# Design review: an antibody Fv against bacterial TrpR, YerC/YecD

Target, bacterial TrpR, YerC/YecD: MELEKQLQSKETRELARAILRLRNEEEALMFFRDLFTLEELADASRRWAVARMLEKKMTFDEIERKTGMSSATIARVNYWIHHGMGGYKLMLKRCS

Starting Fv, numbered sequentially along each chain: VH: EVQLVQSGAEVKKPGASVKVSCKASGYTLTESIIHWVRQAPGQGLEWIGGIIPANGYTKYRQKFQGRVTMTADTSTSTVYMELSSLRSEDTAVYYCARQPLFNGDYTEVDELDVWGQGTLVTVSS VL: DVQVTQSPSSLSASVGDRVTITCRSSQSLLRGFGRNVLSWYLHKPGKAPQLLIYEASNRASGVPDRFSGSGSGTDFTLTISSLQPEDFATYYCMQAYTSPLTFGQGTKVEIK

Folding the sequences together gives this model.
């Protein structure tokens, strides 16, 4: 409930609109590097990789071996794919 | 109120199996990982393994691999741990414990916040 | 496997004493965003373990403020500022950074 209100904040919506103005991979990397610490970016990148591996029906054991992510983190990404805001499903479809 | 309620004490002979239940209430079982931890007399806490009830994925400590099986029945909000080929050193109190996937605003949780009351398993000839 | 080692293994103390227990990990438990994946538990015979501290320094709900946790990376401390009669128990640290989850050997706090 409170997370949904944060998504409607002026600041969050302005960031979302800025992301929509990125024109290519190079611009996205530049903006993300400025916006996030390297640790934040690496973590987000691994979560996206986990989501893609789950879409390919890889087992949790396989994903752990490939990514070094804990079983708990993989479980959280899997849960969020099915019960989150639908963003993982949306982008998994578009990037397939 | 979040609770984990375990089945009662068991007395077993060496070589037998035991199956301990852990019934969750006050929350949705599939929003958690359930861990099993034991304490033998005079010893510390020892992790046995865990199960993700949402999909049945399990992970076991290597020393128990091949002797332990964890299952979940989401329709009864219950998880089970079965330990086979029992030995006297398996005498212990067995606990189930909850690791929530999220803390209600969807941030990560790694601690065991709610524990069952424990189940004494005694293995004696 | 990641090992966590507690010190001391036991101690004797009186009501009102300040008690300090340490936990040392064989590798860093620090994850992204400054989060240390270490928790502390209280365990009395015949009772379930009780979560006291999570993420090294956060008190769990309902835990009195005489309990505090500190430390980062590999070295962690649980402090009881003024020991009460109900605090005589065994205390465990646990890492959940990676499987298998591992507990310290325990620290038994006894009445002097």
């Amino acid at each position: 409930m409170e997370l949904e209100k944060q998504l409607q904040s002026k600041e969050t919506r302005e960031l979302a609109r800025a992301i929509l103005r990125l024109r290519n991979e190079e611009e996205a990397l530049m903006f993300f590097r400025d916006l996030f610490t390297l640790e934040e970016l690496a973590d987000a990148s691994r979560r996206w990789a986990v989501a893609r591996m789950l879409e390919k029906k890889m087992t949790f054991d396989e994903i752990e071996r490939k990514t070094g992510m804990s079983s708990a983190t993989i479980a959280r990404v899997n849960y969020w794919i099915h019960h989150g805001m639908g963003g993982y499903k949306l982008m998994l479809k578009r990037c397939s | 109120e979040v609770q984990l309620v375990q089945s009662g004490a068991e007395v077993k002979k060496p070589g037998a199996s035991v199956k301990v239940s852990c019934k969750a209430s006050g929350y949705t079982l599939t929003e958690s990982i359930i861990h099993w931890v034991r304490q033998a007399p005079g010893q510390g806490l020892e992790w046995i393994g865990g199960i993700i009830p949402a999909n049945g994925y399990t992970k076991y400590r290597q020393k128990f691999q091949g002797r332990v099986t964890m299952t979940a029945d989401t329709s009864t909000s219950t998880v089970y741990m079965e330990l086979s080929s029992l030995r006297s050193e398996d005498t212990a109190v067995y606990y189930c414990a909850r690791q929530p996937l999220f803390n209600g605003d969807y941030t990560e949780v790694d601690e065991l916040d709610v524990w069952g009351q424990g189940t004494l398993v005694t293995v004696s000839s | 496997d990641v090992q966590v080692t507690q010190s001391p293994s036991s101690l004797s103390a009186s009501v009102g004493d300040r008690v300090t227990i340490t936990c040392r990990s064989s590798q860093s438990l620090l994850r992204g965003f400054g989060r240390n994946v270490l928790s502390w538990y209280l365990h009395k015979p015949g009772k379930a373990p009780q979560l006291l501290i999570y993420e090294a320094s956060n008190r769990a709900s309902g835990v009195p403020d005489r309990f505090s946790g500190s430390g980062s990376g590999t070295d962690f401390t649980l402090t009881i500022s003024s020991l009460q009669p109900e605090d005589f128990a065994t205390y465990y640290c646990m890492q959940a950074y990676t499987s298998p989850l591992t507990f310290g050997q325990g620290t038994k706090v006894e009445i002097k």

All structures and binding outcomes described here were computed, and none was measured.

## 1. Heavy Q99->E + L101->I

In CDR-H3, heavy Q99 grazed target A72 and R76, while heavy L101 lay against target R76 and Y79 and made a backbone hydrogen bond to R76. The variant was predicted to be a much weaker binder than the starting Fv, which remained the reference.

It could not be placed reliably on the target, so there were no contacts to interpret. Either the new charge or isoleucine's branching near the backbone may have disturbed the loop.

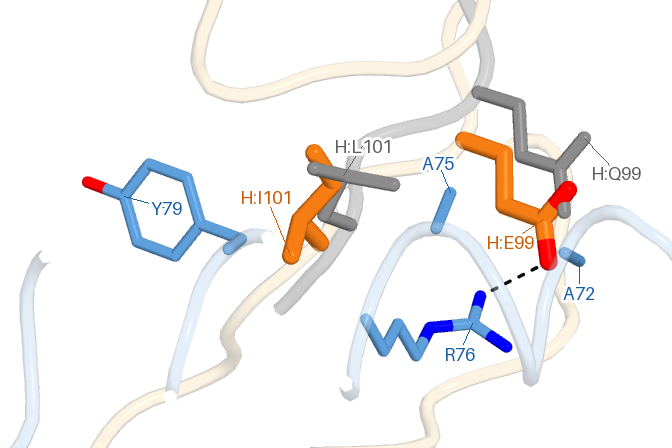
Heavy Q99->E + L101->I, with old side chains in gray, new ones in orange and target A72, A75, R76 and Y79 in blue. The close-ups each come from a single predicted structure, whose polar contacts are dashed; the discussion ignores those that don't recur across predictions.

## 2. Heavy Q99->L + G104->D

Heavy Q99 only brushed target A72 and R76, and heavy G104, also in CDR-H3, had no stable contact. The candidate was expected to gain affinity and became the reference.

Heavy L99 merely grazed target R76, and heavy D104 stayed free. Elsewhere, heavy P100 gained a backbone hydrogen bond to target R76, heavy N55 met target F60, and heavy E108 lost its salt bridge to target R76. This suggested an indirect benefit through loop shape, attributable to neither change alone.

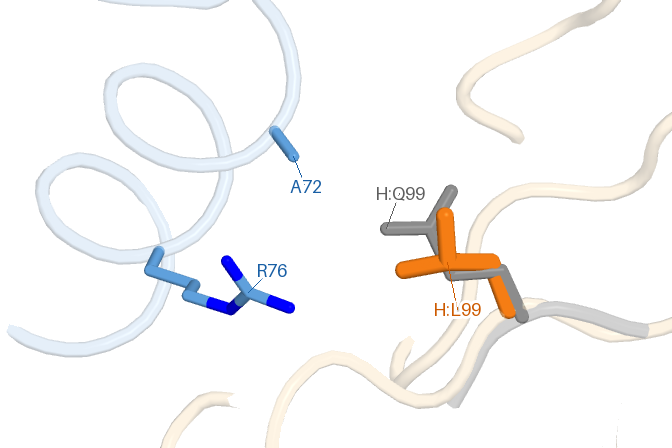
Heavy Q99->L beside target A72 and R76.

## 3. Heavy Y57->K + light F33->H

Heavy Y57 in CDR-H2 rested on target F60 and D61 and hydrogen-bonded to D61 and E64. Light F33 in CDR-L1 touched target E40 and D43, with a backbone hydrogen bond to E39. Modelled with the target, the variant appeared to bind far more weakly and was dropped.

Heavy K57 only skimmed target T59, and light H33 retained just target E40. Despite the acids nearby, lysine probably could not replace a ring lying against target F60, although the light change may have contributed.

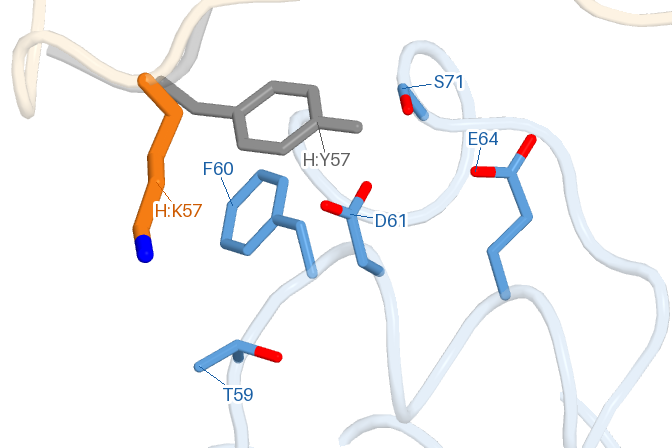
Heavy Y57->K with target T59, F60, D61, E64 and S71.

## 4. Heavy N55->V

Heavy N55 in CDR-H2 sat against F60, on a target helix. The valine variant was a stronger predicted binder and became the reference.

Heavy V55 touched the same residue. A small nonpolar side chain probably suited the phenyl ring better than an amide, which is costly to pull out of water.

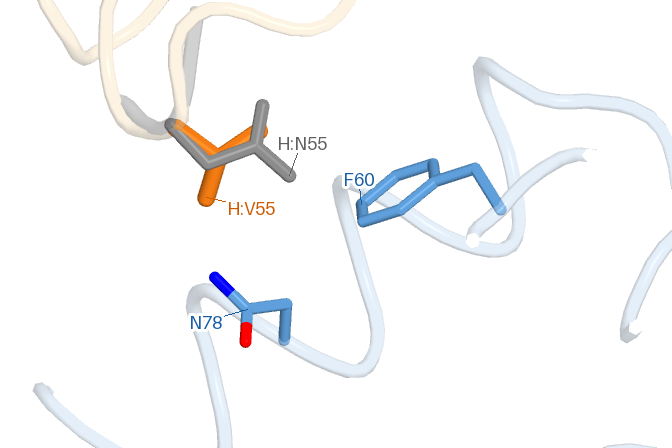
Heavy N55->V near target F60 and N78.

## 5. Heavy E31->D + light L30->H + light G32->S

Heavy E31 in CDR-H1 touched and hydrogen-bonded to target Y79. In CDR-L1, light L30 had no lasting contact and light G32 grazed target E39. The candidate was predicted to keep about the reference's affinity and was not adopted.

The shorter heavy D31 scarcely reached target Y79, light H30 found no partner, and light S32 settled against target E39. A loss and a gain may have cancelled, or neither mattered much.

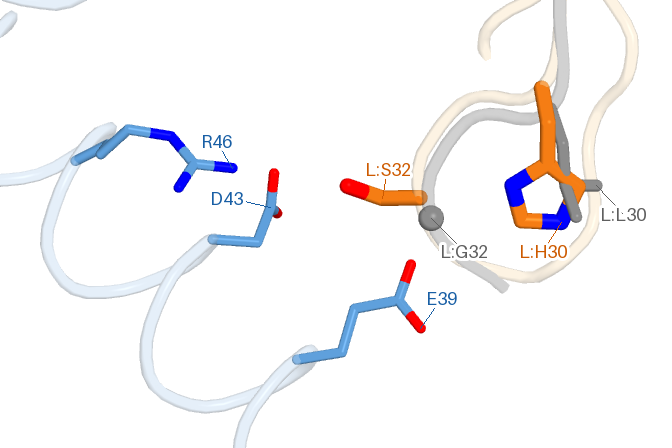
Light L30->H + G32->S with target E39, D43 and R46.

## 6. Light F33->G

Light F33 lay against target E40 and D43 and made a backbone hydrogen bond to E39. In the modelled complex, the glycine variant seemed no different as a binder, and the reference stood.

Light G33 held none of those contacts. A hydrophobic ring among carboxylates had probably added little, which also pointed to the heavy change as the likelier problem in candidate 3.

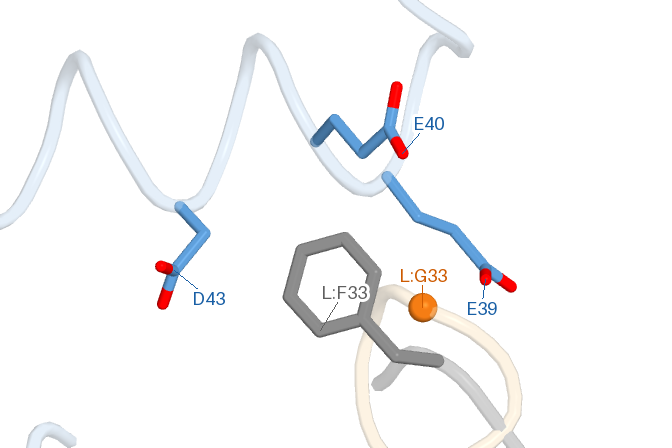
Light F33->G beside target E39, E40 and D43.

## 7. Light L30->H + F33->G + P100->V

Light F33 contacted target E39, E40 and D43, whereas light L30 and light P100, in CDR-L3, had no steady partners. This variant was computed to be a stronger binder, and all three changes entered the reference.

Light H30 now hydrogen-bonded to target E39, while light G33 and V100 made no stable contact. Light S99 gained hydrogen bonds to target E64 and S71, including the S71 backbone, and heavy E31 lost its hydrogen bond to target Y79. Removing proline may have freed the neighbouring serine, and removing the phenyl ring may have made room for histidine, but only the combination showed a gain.

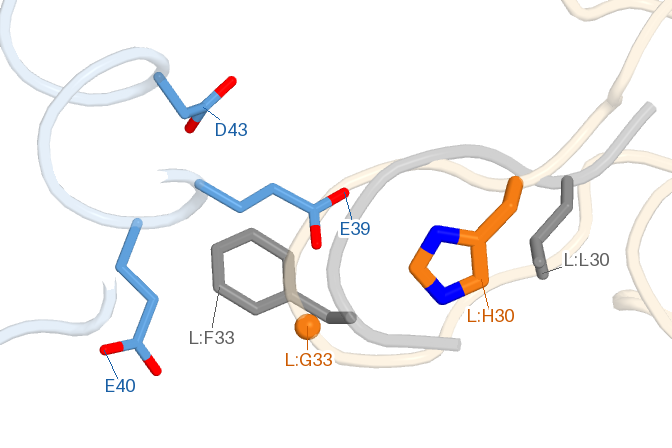
Light L30->H + F33->G with target E39, E40 and D43.

## 8. Heavy E108->A

Heavy E108 in CDR-H3 formed a salt bridge with target R47 and leaned on target R76. The variant was expected to lose affinity and was set aside.

Heavy A108 still touched target R76 but could not pair with R47. Losing a negative charge beside two arginines was the likely cost.

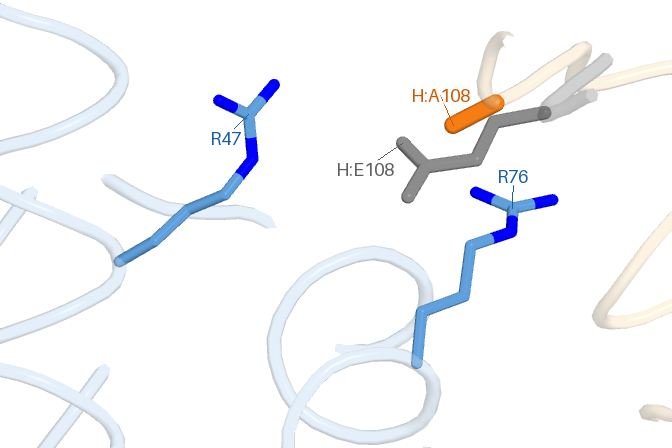
Heavy E108->A with target R47 and R76.

## 9. Light G32->S

Light G32 made only glancing contact with target E39. Modelled on the target, the variant appeared to bind about as well as the reference, which was retained.

Light S32 sat more fully against target E39, as in candidate 5. Extra contact with this carboxylate, without a hydrogen bond, was apparently worth little.

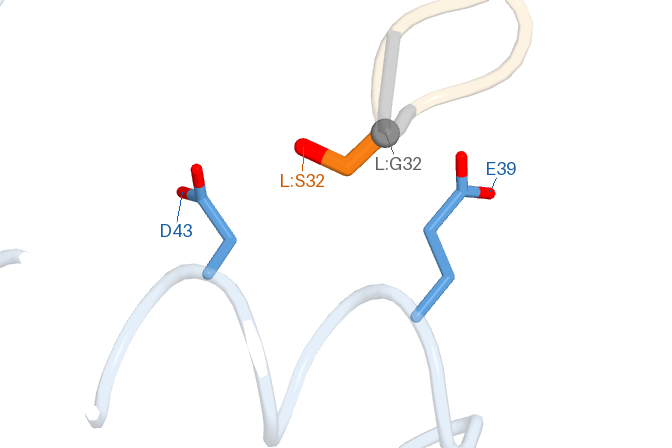
Light G32->S near target E39 and D43.

## 10. Heavy E108->D

This change shortened the acid that paired with target R47 and rested on target R76. The variant was predicted to be a weaker binder than the reference, so glutamate stayed.

Heavy D108 formed salt bridges with both arginines, and heavy E31 regained its hydrogen bond to target Y79. These contacts did not explain the loss. One possibility was that the shorter side chain strained the loop to reach its partners.

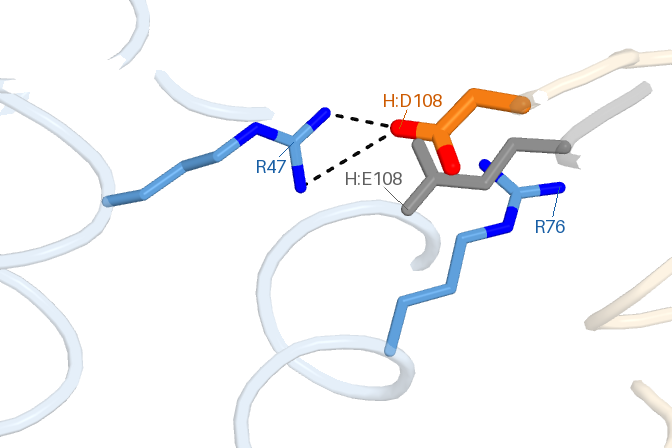
Heavy E108->D with target R47 and R76.

## 11. Heavy Y57->M

Heavy Y57 covered target F60, D61 and S71 and hydrogen-bonded to D61. The candidate lost computed affinity and was not kept.

Heavy M57 touched only target F60, and light H30 lost its hydrogen bond to target E39. Hydrophobicity alone seemed insufficient, perhaps because a flexible chain could not cover the patch as a flat ring did.

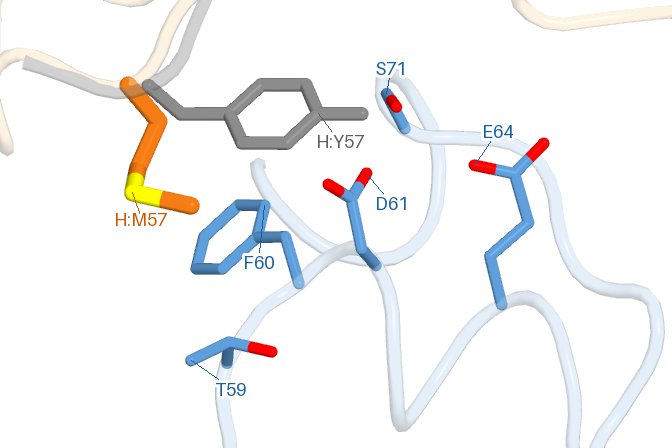
Heavy Y57->M among target T59, F60, D61, E64 and S71.

## 12. Heavy L101->Y + E108->D

Heavy L101 touched target R76 and Y79, with a backbone hydrogen bond to R76, and heavy E108 bridged to target R47 and touched R76. In the modelled complex the variant looked weaker, leaving the reference unchanged.

Both positions kept their contacts, and heavy Y101 added target A75. Aspartate had already been unfavourable alone and could have accounted for the loss, so the tyrosine's own effect remained unclear.

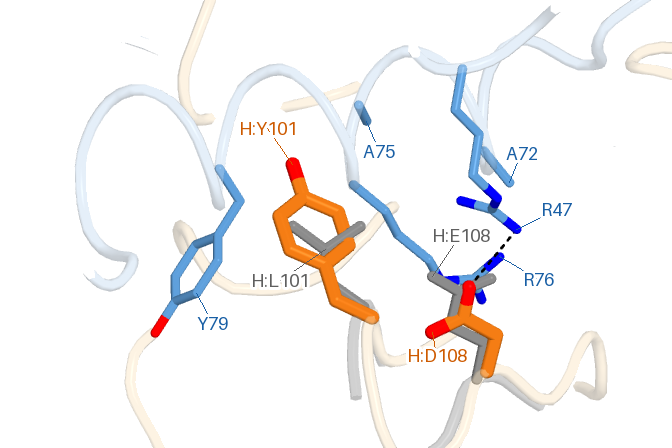
Heavy L101->Y + E108->D with target R47, A72, A75, R76 and Y79.

## 13. Heavy Y57->F + Y106->M

Heavy Y57 lay across target F60, D61 and S71, hydrogen-bonding to D61, while heavy Y106 in CDR-H3 brushed target L3 and W80. The variant was expected to roughly match the reference's affinity and was not carried forward.

Heavy F57 kept the packing without the hydrogen bond. Heavy M106 settled on target W80, and heavy L101 lost its packing against target Y79. The ring at heavy 57 probably mattered more than its hydroxyl, though the methionine could have masked a loss.

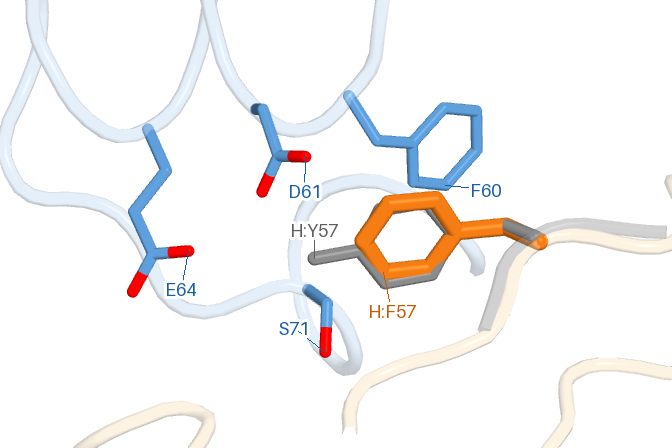
Heavy Y57->F beside target F60, D61, E64 and S71.

## 14. Heavy L101->E + F102->L

These CDR-H3 neighbours both pressed against target R76 and Y79. Heavy L101 also made a backbone hydrogen bond to target R76, and heavy F102 reached target W80. The candidate was a far weaker predicted binder and was discarded.

Heavy E101 hardly touched target R76, and heavy L102 exchanged target W80 for A75. The backbone hydrogen bonds from heavy 100 and 101 to target R76 disappeared. New contacts, heavy N103 against target Y79 and a backbone hydrogen bond from light G32 to target D43, suggested a shifted pose. A charge in this packed site may have dislodged the loop, although the lost ring could have shared the blame.

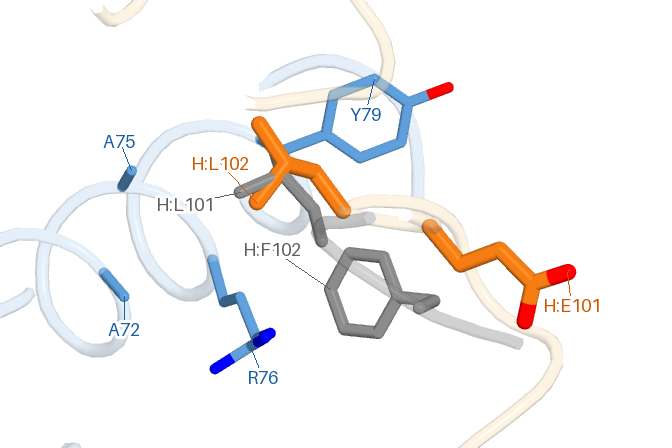
Heavy L101->E + F102->L with target A72, A75, R76 and Y79, the old binder superimposed on the new pose.

## 15. Heavy L99->G + Y106->A

Heavy L99 grazed target R76, and heavy Y106 lightly touched target L3 and W80. Modelled in complex, the variant seemed a weaker binder and was not adopted.

Neither small replacement held a contact, and heavy P100 lost its backbone hydrogen bond to target R76. One or both larger side chains had probably supported the loop's shape.

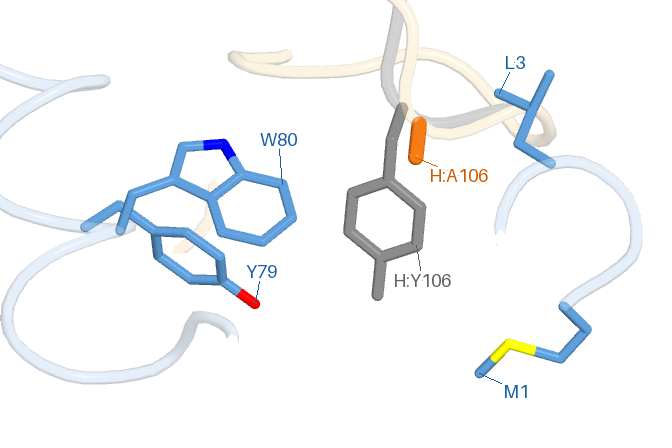
Heavy Y106->A near target M1, L3, Y79 and W80.

## The resulting design

Candidate 7 was the best overall: VH: EVQLVQSGAEVKKPGASVKVSCKASGYTLTESIIHWVRQAPGQGLEWIGGIIPAVGYTKYRQKFQGRVTMTADTSTSTVYMELSSLRSEDTAVYYCARLPLFNDDYTEVDELDVWGQGTLVTVSS VL: DVQVTQSPSSLSASVGDRVTITCRSSQSLHRGGGRNVLSWYLHKPGKAPQLLIYEASNRASGVPDRFSGSGSGTDFTLTISSLQPEDFATYYCMQAYTSVLTFGQGTKVEIK

It carried heavy N55->V + Q99->L + G104->D and light L30->H + F33->G + P100->V. It was predicted to bind far more strongly than the starting Fv, with moderate confidence in the modelled interface.

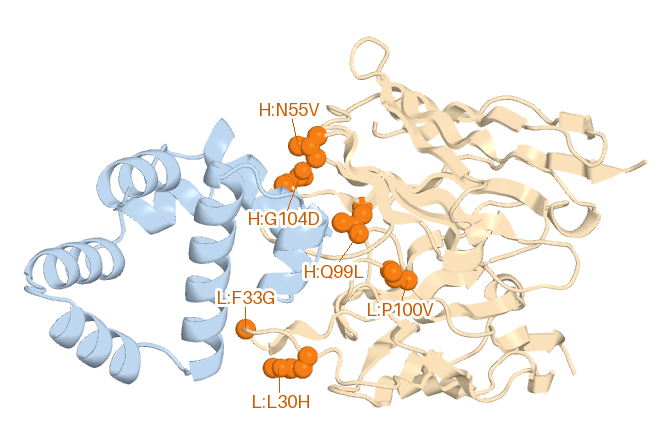
The whole final complex, with the target pale blue, the binder pale orange and side chains differing from the start as orange spheres.

## What the predictions favoured

The predictions favoured a CDR-H3 fitted around target R76, with backbone hydrogen bonds from heavy P100, L101 and V109 and a salt bridge from heavy D110. Hydrophobic heavy L101 and F102 covered target R76 and Y79, and heavy 108 did best as glutamate, paired with target R47. At target F60, the preference was for nonpolar valine at heavy 55 and an aromatic ring at heavy 57, with heavy K59 pairing with target D61 and E64. The best light chain offered hydrogen bonds, from light H30 to target E39 and from light S99 to target E64 and S71, and needed no ring at light 33.

The predictions argued against replacing the ring at heavy 57 with a flexible chain and against shortening heavy E108. Acids at heavy 99 or 101, isoleucine at heavy 101, leucine at heavy 102 and very small residues at heavy 99 and 106 also looked best avoided, though that evidence came only from paired changes.